# Reading a nanobody's interface with MutT

The binder covers a mostly helical surface of the target, together with neighbouring loops and a stretch of strand. The target is the 8-oxo-dGTP diphosphatase MutT from Anthocerotibacteraceae, and the binder is a nanobody. Every structure and binding outcome here is computed; none is measured.

Target sequence: MNLPHKSVVVGLIVRDRKVLIDRRLDQGFLGGMWELPGGKVEPGETPEAAVAREIAEELNIQVAVGELLTVVEHPYPQFTLTLRCYRCDYRAGTPETRASQEIRWVCPKELTDFPFPPATVELFARIGNFLAGLKQSCP

Starting nanobody: QVQLVESGGGLVRTGGSLRLSCAASGSSDGIYVAKWYRQAPGLQREWIATIVNNGYVTYASSVEGRFTGSRENEETVYLYLNNLEPEDTAVYYCEVLFFSTSNSYWGQGTQVTVSS

A model of the two together, with the target as the first chain:
């Protein structure tokens, strides 16, 4: 009847026309799939602050948090999800796998080669014009 | 230009089955996300299923266990409607999103009518 609701922020982290993706740990719902870095918004925290904090905690890099690119609502069997995606411009640091199995910088055209959860797949579809702007020159 | 056509609707008795089809043409990209909706007269449009490019499908609780979505190929998705009830009577719509575009595309809808 009433499923739990999750409010999550993710960062589309851009460096040299590539975007950062990470692979979830194998445990739990959707384990082993790829995702964008991010996490839950904490009480009293703005979504922008949450995405910056999660990126720093998970990856040990600095980004400039930019515009909200899209919001996706998705009803999974176990919970309903509101997923907010922010543009994040890479500034400094070498990414570390603190919360994931693997990280990769990929060209936007390569995103369709990775298994993402349905909410993230819909997210990518909705930011297609933004991604198209990156694809033109990505090696 | 992109064209999206739903088909497969019709009149069926309670307990019957139908296969709806959503076919896209005119795009160089394959379907990345397809979403099925339905709308009965005087009611708001209801989301019922989402099918993504890797074949994963999520369902609204109202249809889970009775409806099955599938991806036939890059241009076509299906929605199998089983154990239909009169309450399933509606126009069924497909919304399609392609990778690298922010626009969504809608078909004209296909009518499903379930009689007692």
């Amino acid at each position: 009847m009433n499923l739990p609701h999750k409010s999550v922020v993710v960062g589309l982290i851009v460096r040299d026309r590539k975007v950062l993706i990470d692979r979830r740990l194998d445990q739990g719902f959707l384990g082993g799939m790829w995702e964008l870095p991010g996490g839950k918004v904490e009480p009293g925290e703005t979504p922008e602050a949450a995405v910056a904090r999660e990126i720093a905690e998970e990856l040990n890099i600095q980004v400039a948090v930019g515009e909200l690119l899209t919001v996706v609502e998705h009803p999974y069997p176990q919970f309903t999800l509101t997923l907010r995606c922010y543009r994040c411009d890479y500034r400094a640091g070498t990414p570390e796998t603190r919360a994931s199995q693997e990280i990769r910088w990929v060209c936007p055209k390569e995103l369709t080669d990775f298994p993402f959860p349905p909410a993230t797949v819909e997210l990518f579809a909705r930011i297609g014009n933004f991604l198209a702007g990156l694809k033109q020159s990505c090696p | 230009q992109v064209q999206l056509v739903e088909s497969g609707g019709g009149l069926v008795r309670t307990g019957g089955s139908l296969r709806l089809s959503c076919a896209a043409s005119g795009s160089s990209d394959g379907i990345y996300v397809a979403k099925w909706y339905r709308q009965a007269p005087g009611l708001q449009r209801e989301w019922i299923a989402t099918i993504v490019n890797n074949g994963y499908v999520t369902y609204a609780s109202s249809v889970e266990g009775r409806f099955t979505g599938s991806r036939e190929n890059e241009e076509t998705v299906y929605l199998y409607l089983n154990n239909l009830e009169p309450e399933d009577t509606a126009v069924y719509y497909c919304e399609v999103l392609f990778f690298s575009t922010s626009n969504s595309y809608w078909g004209q809808g296909t009518q499903v009518t379930v009689s007692s």

Numbering is sequential along each chain, with no antibody scheme. Each mutant is built on, and compared with, the baseline: the best design so far.

## CDR3 and the neighbouring loops

What do phenylalanine 99 to valine and serine 100 to valine, both in CDR3, do to binding?

Result: They greatly impair predicted binding. Phe99 rests against the target's Pro108, Leu111, Thr112 and Leu131, while Ser100 hydrogen-bonds to its Lys135. Valine is shorter than the ring and lacks serine's hydroxyl, and the mutant cannot be placed reliably. Either edit could be responsible.

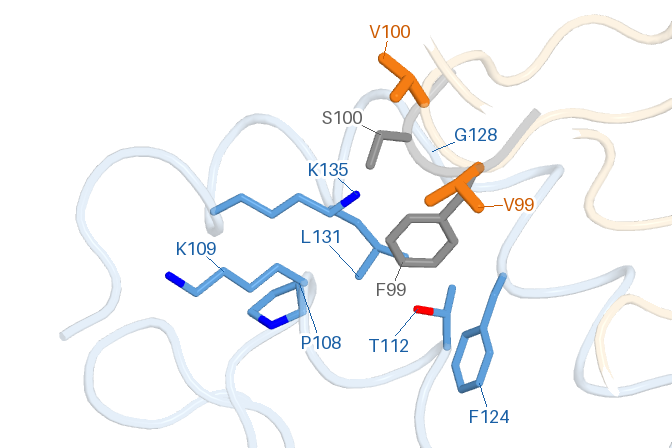
Phenylalanine 99 and serine 100 to valine near target Pro108, Leu131 and Lys135, with old side chains gray, new ones orange and target residues blue. Throughout, dashed lines are the polar contacts of just the one model drawn; some don't hold up in repeat predictions, and the text doesn't count them.

With phenylalanine 98 to tyrosine and phenylalanine 99 to tryptophan, does the binder hold on more tightly?

Result: Seemingly not; its predicted grip loosens sharply. Position 98 only grazes the target's Ala125, before and after. Trp99 keeps the old ring's partners and adds the target's Phe124, so the contacts do not explain the loss.

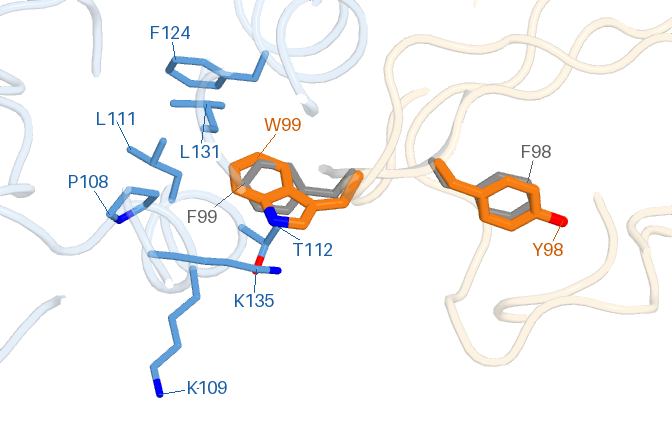
Phenylalanine 99 to tryptophan and phenylalanine 98 to tyrosine, with target Leu111, Phe124 and Leu131.

Do tyrosine 32 to methionine, valine 52 to tryptophan and serine 102 to asparagine improve binding, or are they a liability?

Result: They are a major predicted liability. In the baseline, CDR1's Tyr32 lies against target Thr112, Val121, Phe124 and Ala125, and CDR2's Val52 against target Pro118 and Val121. Ser102 hydrogen-bonds to the target's Arg126 backbone and Asn129. The mutant has no dependable placement, and the edits' effects cannot be separated.

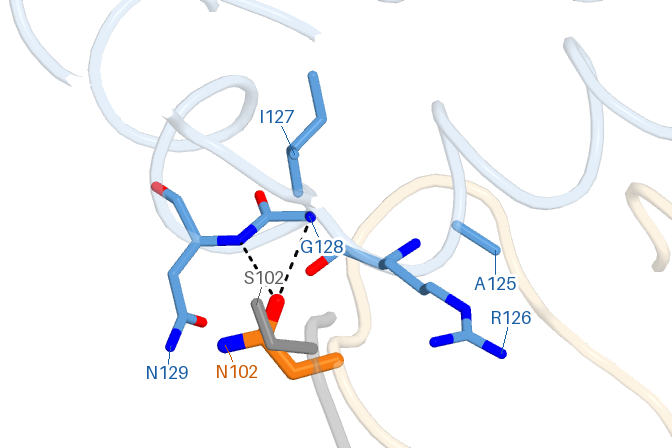
Serine 102 to asparagine, beside target Arg126 and Asn129.

What does serine 100 to arginine do to binding?

Result: It leaves predicted binding about unchanged. The hydrogen bond to the target's Lys135 gives way to a close approach of positive charges, while the binder's Ser102 gains a bond to the target's Gly128 backbone. The Lys135 bond appears dispensable.

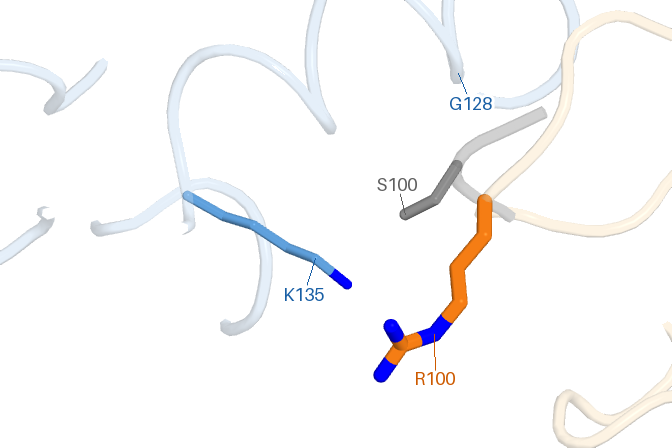
Serine 100 to arginine, with target Gly128 and Lys135.

Does the mutant with lysine 35 to asparagine and serine 102 to tryptophan hold the target more tightly?

Result: Seemingly not; its modelled grip is far looser. Lys35 forms a salt bridge with the target's Glu122, which neutral asparagine cannot do, and tryptophan puts a bulky ring in place of Ser102's hydrogen-bonding hydroxyl. Either might explain why no reliable arrangement emerges.

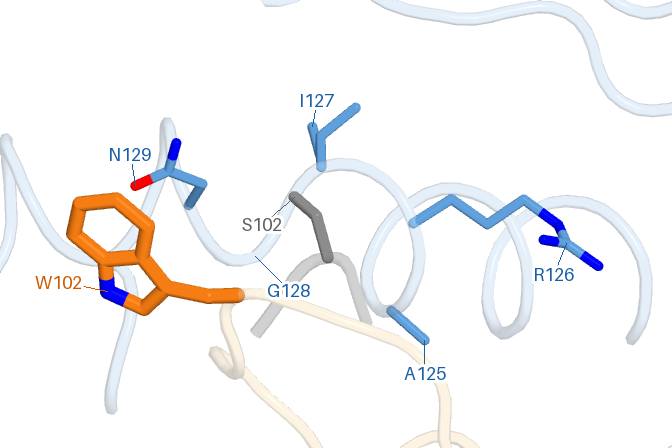
Serine 102 to tryptophan, near target Arg126 and Asn129.

Is phenylalanine 99 to aspartate an improvement or a liability?

Result: It is a severe liability in the prediction. The mutant finds no convincing position on the target. This edit stands alone, so it suggests that the largely nonpolar patch around the target's Leu111 and Leu131 is poorly served by a short, charged side chain.

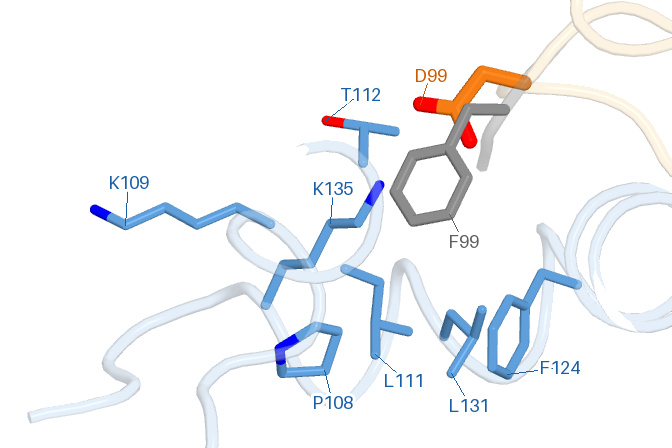
Phenylalanine 99 to aspartate, with target Pro108, Leu111 and Leu131.

How does serine 102 to glutamine affect binding?

Result: Predicted binding stays much the same. Gln102 loses the bond to the target's Arg126 backbone, but still hydrogen-bonds to its Asn129 and now leans against it. One polar side chain seems able to stand in for another.

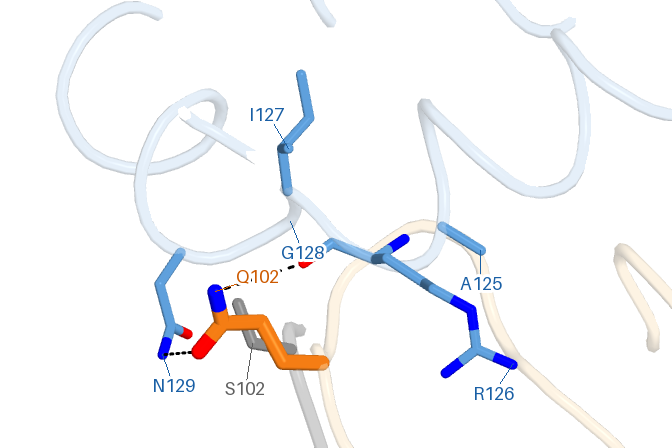
Serine 102 to glutamine, beside target Arg126 and Asn129.

## The helical face around Ala125

Do tyrosine 32 to phenylalanine and asparagine 53 to serine tighten the hold?

Result: Seemingly not; the computed hold is much weaker. Phe32 keeps tyrosine's partners without its hydroxyl. In CDR2, Asn53 brushes the target's Thr112 and Val121, and Ser53 only Val121. Such small contact changes do not account for the drop.

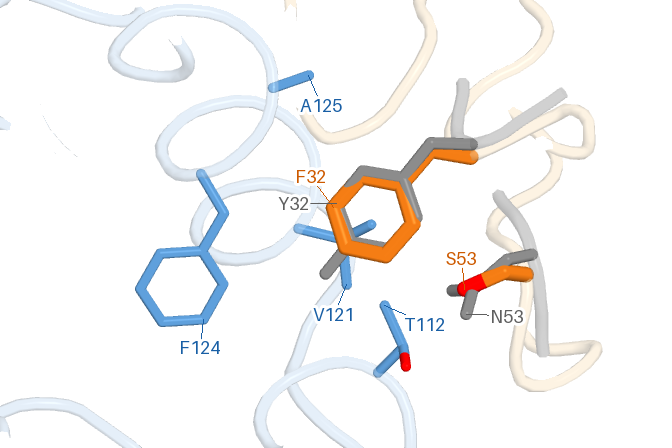
Tyrosine 32 to phenylalanine and asparagine 53 to serine, with target Thr112, Val121 and Phe124.

Does threonine 101 to aspartate help or hinder?

Result: It improves predicted binding, and the mutant becomes the baseline. Both side chains merely skim the target's Ala125, Gly128 and Asn129. Nearby, the binder's Ser102 trades its bond to target Asn129 for one to the Gly128 backbone, and its Ser104 gains a bond to target Arg126. The benefit may come indirectly, from how CDR3 sits.

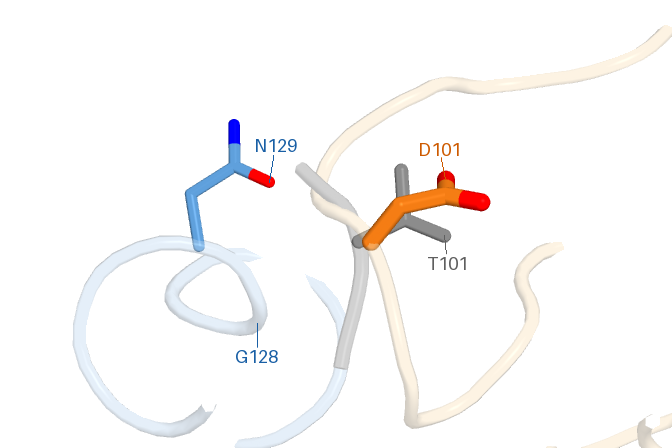
Threonine 101 to aspartate, near target Gly128 and Asn129.

What do tyrosine 56 to leucine and phenylalanine 99 to glutamine do to binding?

Result: They are predicted to impair it heavily. In CDR2, Leu56 keeps the target's Met33 and Pro118 but loses its Leu30. Polar Gln99 makes only glancing contacts and leaves the target's Leu111 and Leu131, and the binder's Ser104 loses its new bond. Lost nonpolar contact at either edited site is a plausible cause.

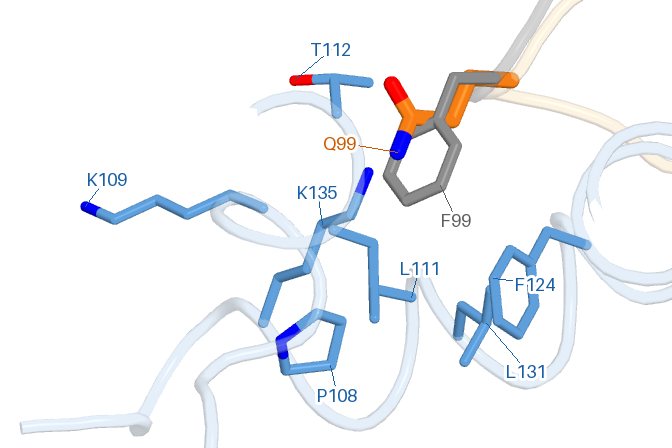
Phenylalanine 99 to glutamine, with target Leu111, Thr112 and Leu131.

With leucine 97 to tyrosine and serine 100 to glycine, does the binder hold on more tightly?

Result: Seemingly yes; the predicted grip tightens, and both edits are carried forward. Leu97 touches the target's Ala125 and Arg126, but Tyr97 only Ala125. Gly100, like the baseline's serine, hardly meets the target. The backbone of the binder's Ser102 gains a bond to target Asn129, though contacts with target Glu122 and Tyr76 thin out. Glycine's flexibility may help the loop settle, but neither edit is tested alone.

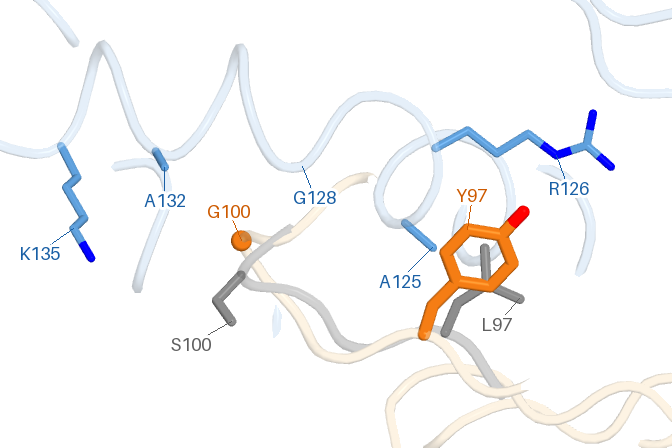
Leucine 97 to tyrosine and serine 100 to glycine, with target Ala125, Arg126 and Gly128.

## The strand at His74

Does threonine 58 to glycine, in CDR2, improve binding, or is it a liability?

Result: It is a predicted liability. Thr58 both touches and hydrogen-bonds to the target's His74. Glycine has no side chain and keeps no lasting contact, so this polar foothold probably matters.

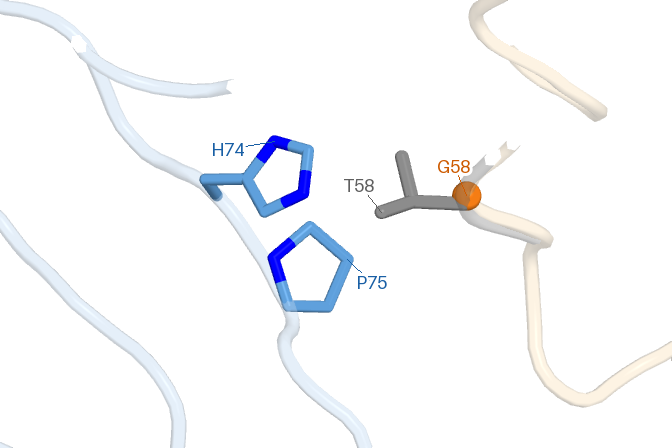
Threonine 58 to glycine, beside target His74 and Pro75.

## The helix from Pro118 to Asn129

What happens with tyrosine 32 to phenylalanine, glycine 100 to asparagine and aspartate 101 to proline?

Result: Predicted binding suffers greatly. Phe32 again keeps its partners, but positions 100 and 101 lose their light contacts, and the binder's Ser102 loses bonds to the target's Arg126 and Asn129. Rigid proline may reshape CDR3. However, both mutants carrying Phe32 fare badly, so the missing hydroxyl is also a suspect.

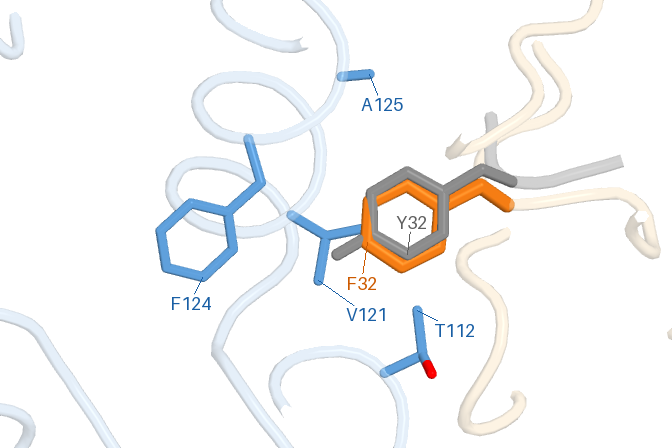
Tyrosine 32 to phenylalanine, with target Thr112, Val121, Phe124 and Ala125.

Do serine 28 to isoleucine, valine 33 to leucine and aspartate 101 to serine strengthen the grip?

Result: Seemingly not; the modelled grip stays similar. Position 28 makes no lasting contact either way. In CDR1, the longer Leu33 reaches the target's Glu122 as well as its Val121. Ser101 skims the same residues as aspartate, so a charge there may be unnecessary, unless the edits offset each other.

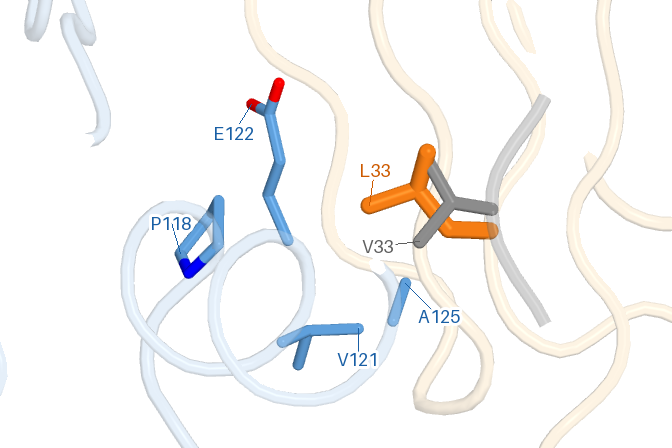
Valine 33 to leucine, near target Val121 and Glu122.

Are valine 33 to leucine, valine 52 to threonine and asparagine 54 to arginine an improvement or a liability?

Result: They improve predicted binding, and all three join the baseline. Leu33 extends from the target's Val121 to its Glu122 and Ala125. Thr52, shaped like valine, keeps target Pro118 and Val121. Arg54 swaps a bond to the target's Phe116 backbone for one to its Asp113 backbone, and lies against its Pro115. The binder's Asn53 also gains a bond to the target's Thr112 backbone. Longer reach may help, but the credit belongs to the set.

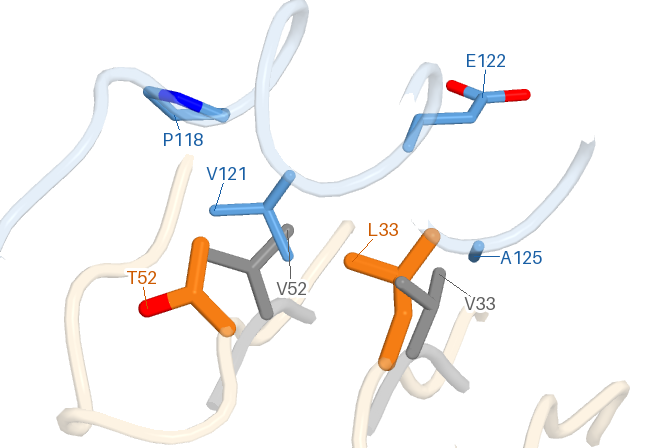
Valine 33 to leucine and valine 52 to threonine, with target Pro118, Val121, Glu122 and Ala125.

What does tyrosine 97 to phenylalanine do to binding?

Result: It leaves predicted binding essentially unchanged, and Tyr97 stays. In this baseline either ring rests against the target's Ala125 and Arg126, so the hydroxyl seems to add little.

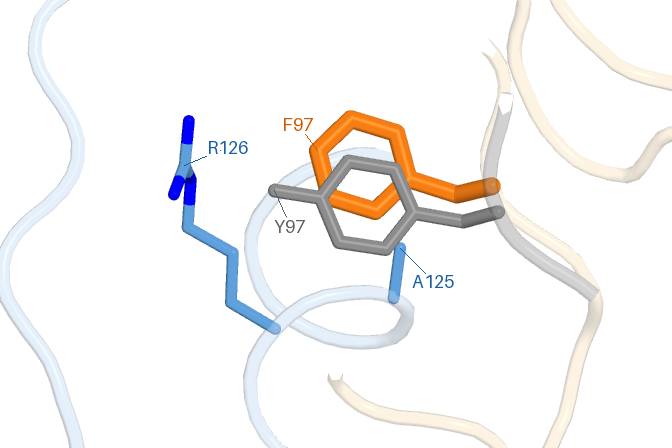
Tyrosine 97 to phenylalanine, beside target Ala125 and Arg126.

## The whole interface

The best design carries Leu33, Thr52, Arg54, Tyr97, Gly100 and Asp101. It is predicted to bind far better than the start, with a confidently modelled interface.

Final nanobody: QVQLVESGGGLVRTGGSLRLSCAASGSSDGIYLAKWYRQAPGLQREWIATITNRGYVTYASSVEGRFTGSRENEETVYLYLNNLEPEDTAVYYCEVYFFGDSNSYWGQGTQVTVSS

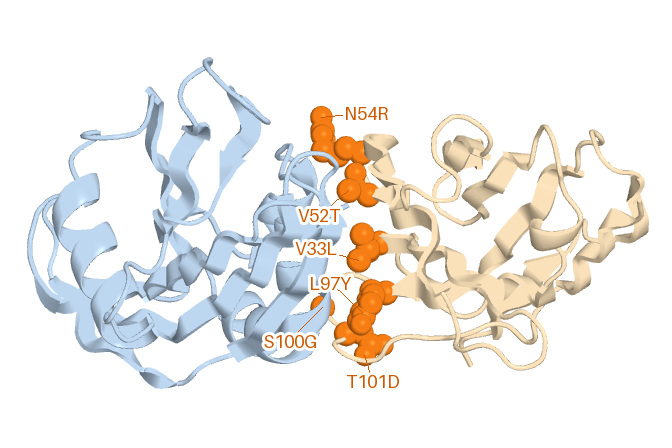
The final complex, with target pale blue, binder pale orange and side chains that differ from the start as orange spheres.

What does this target want? The predictions favor phenylalanine at binder position 99, against the target's Leu111 and Leu131, and threonine at 58, bonded to its His74. They favor a polar side chain at 102 beside target Asn129, and accept either tyrosine or phenylalanine at 97. Aspartate outperforms threonine at 101, apparently indirectly.

On evidence from combined edits, they also favor keeping the binder's Tyr32 and Tyr56 on their largely nonpolar patches and Lys35 opposite target Glu122. Gly100 is favored together with Tyr97, and Leu33 together with Thr52 and Arg54.

The clearest things to avoid are aspartate at 99 and glycine at 58. Every other replacement tried at 99, tryptophan at 52 or 102, and proline at 101 also warrant caution, though each is seen only alongside other edits.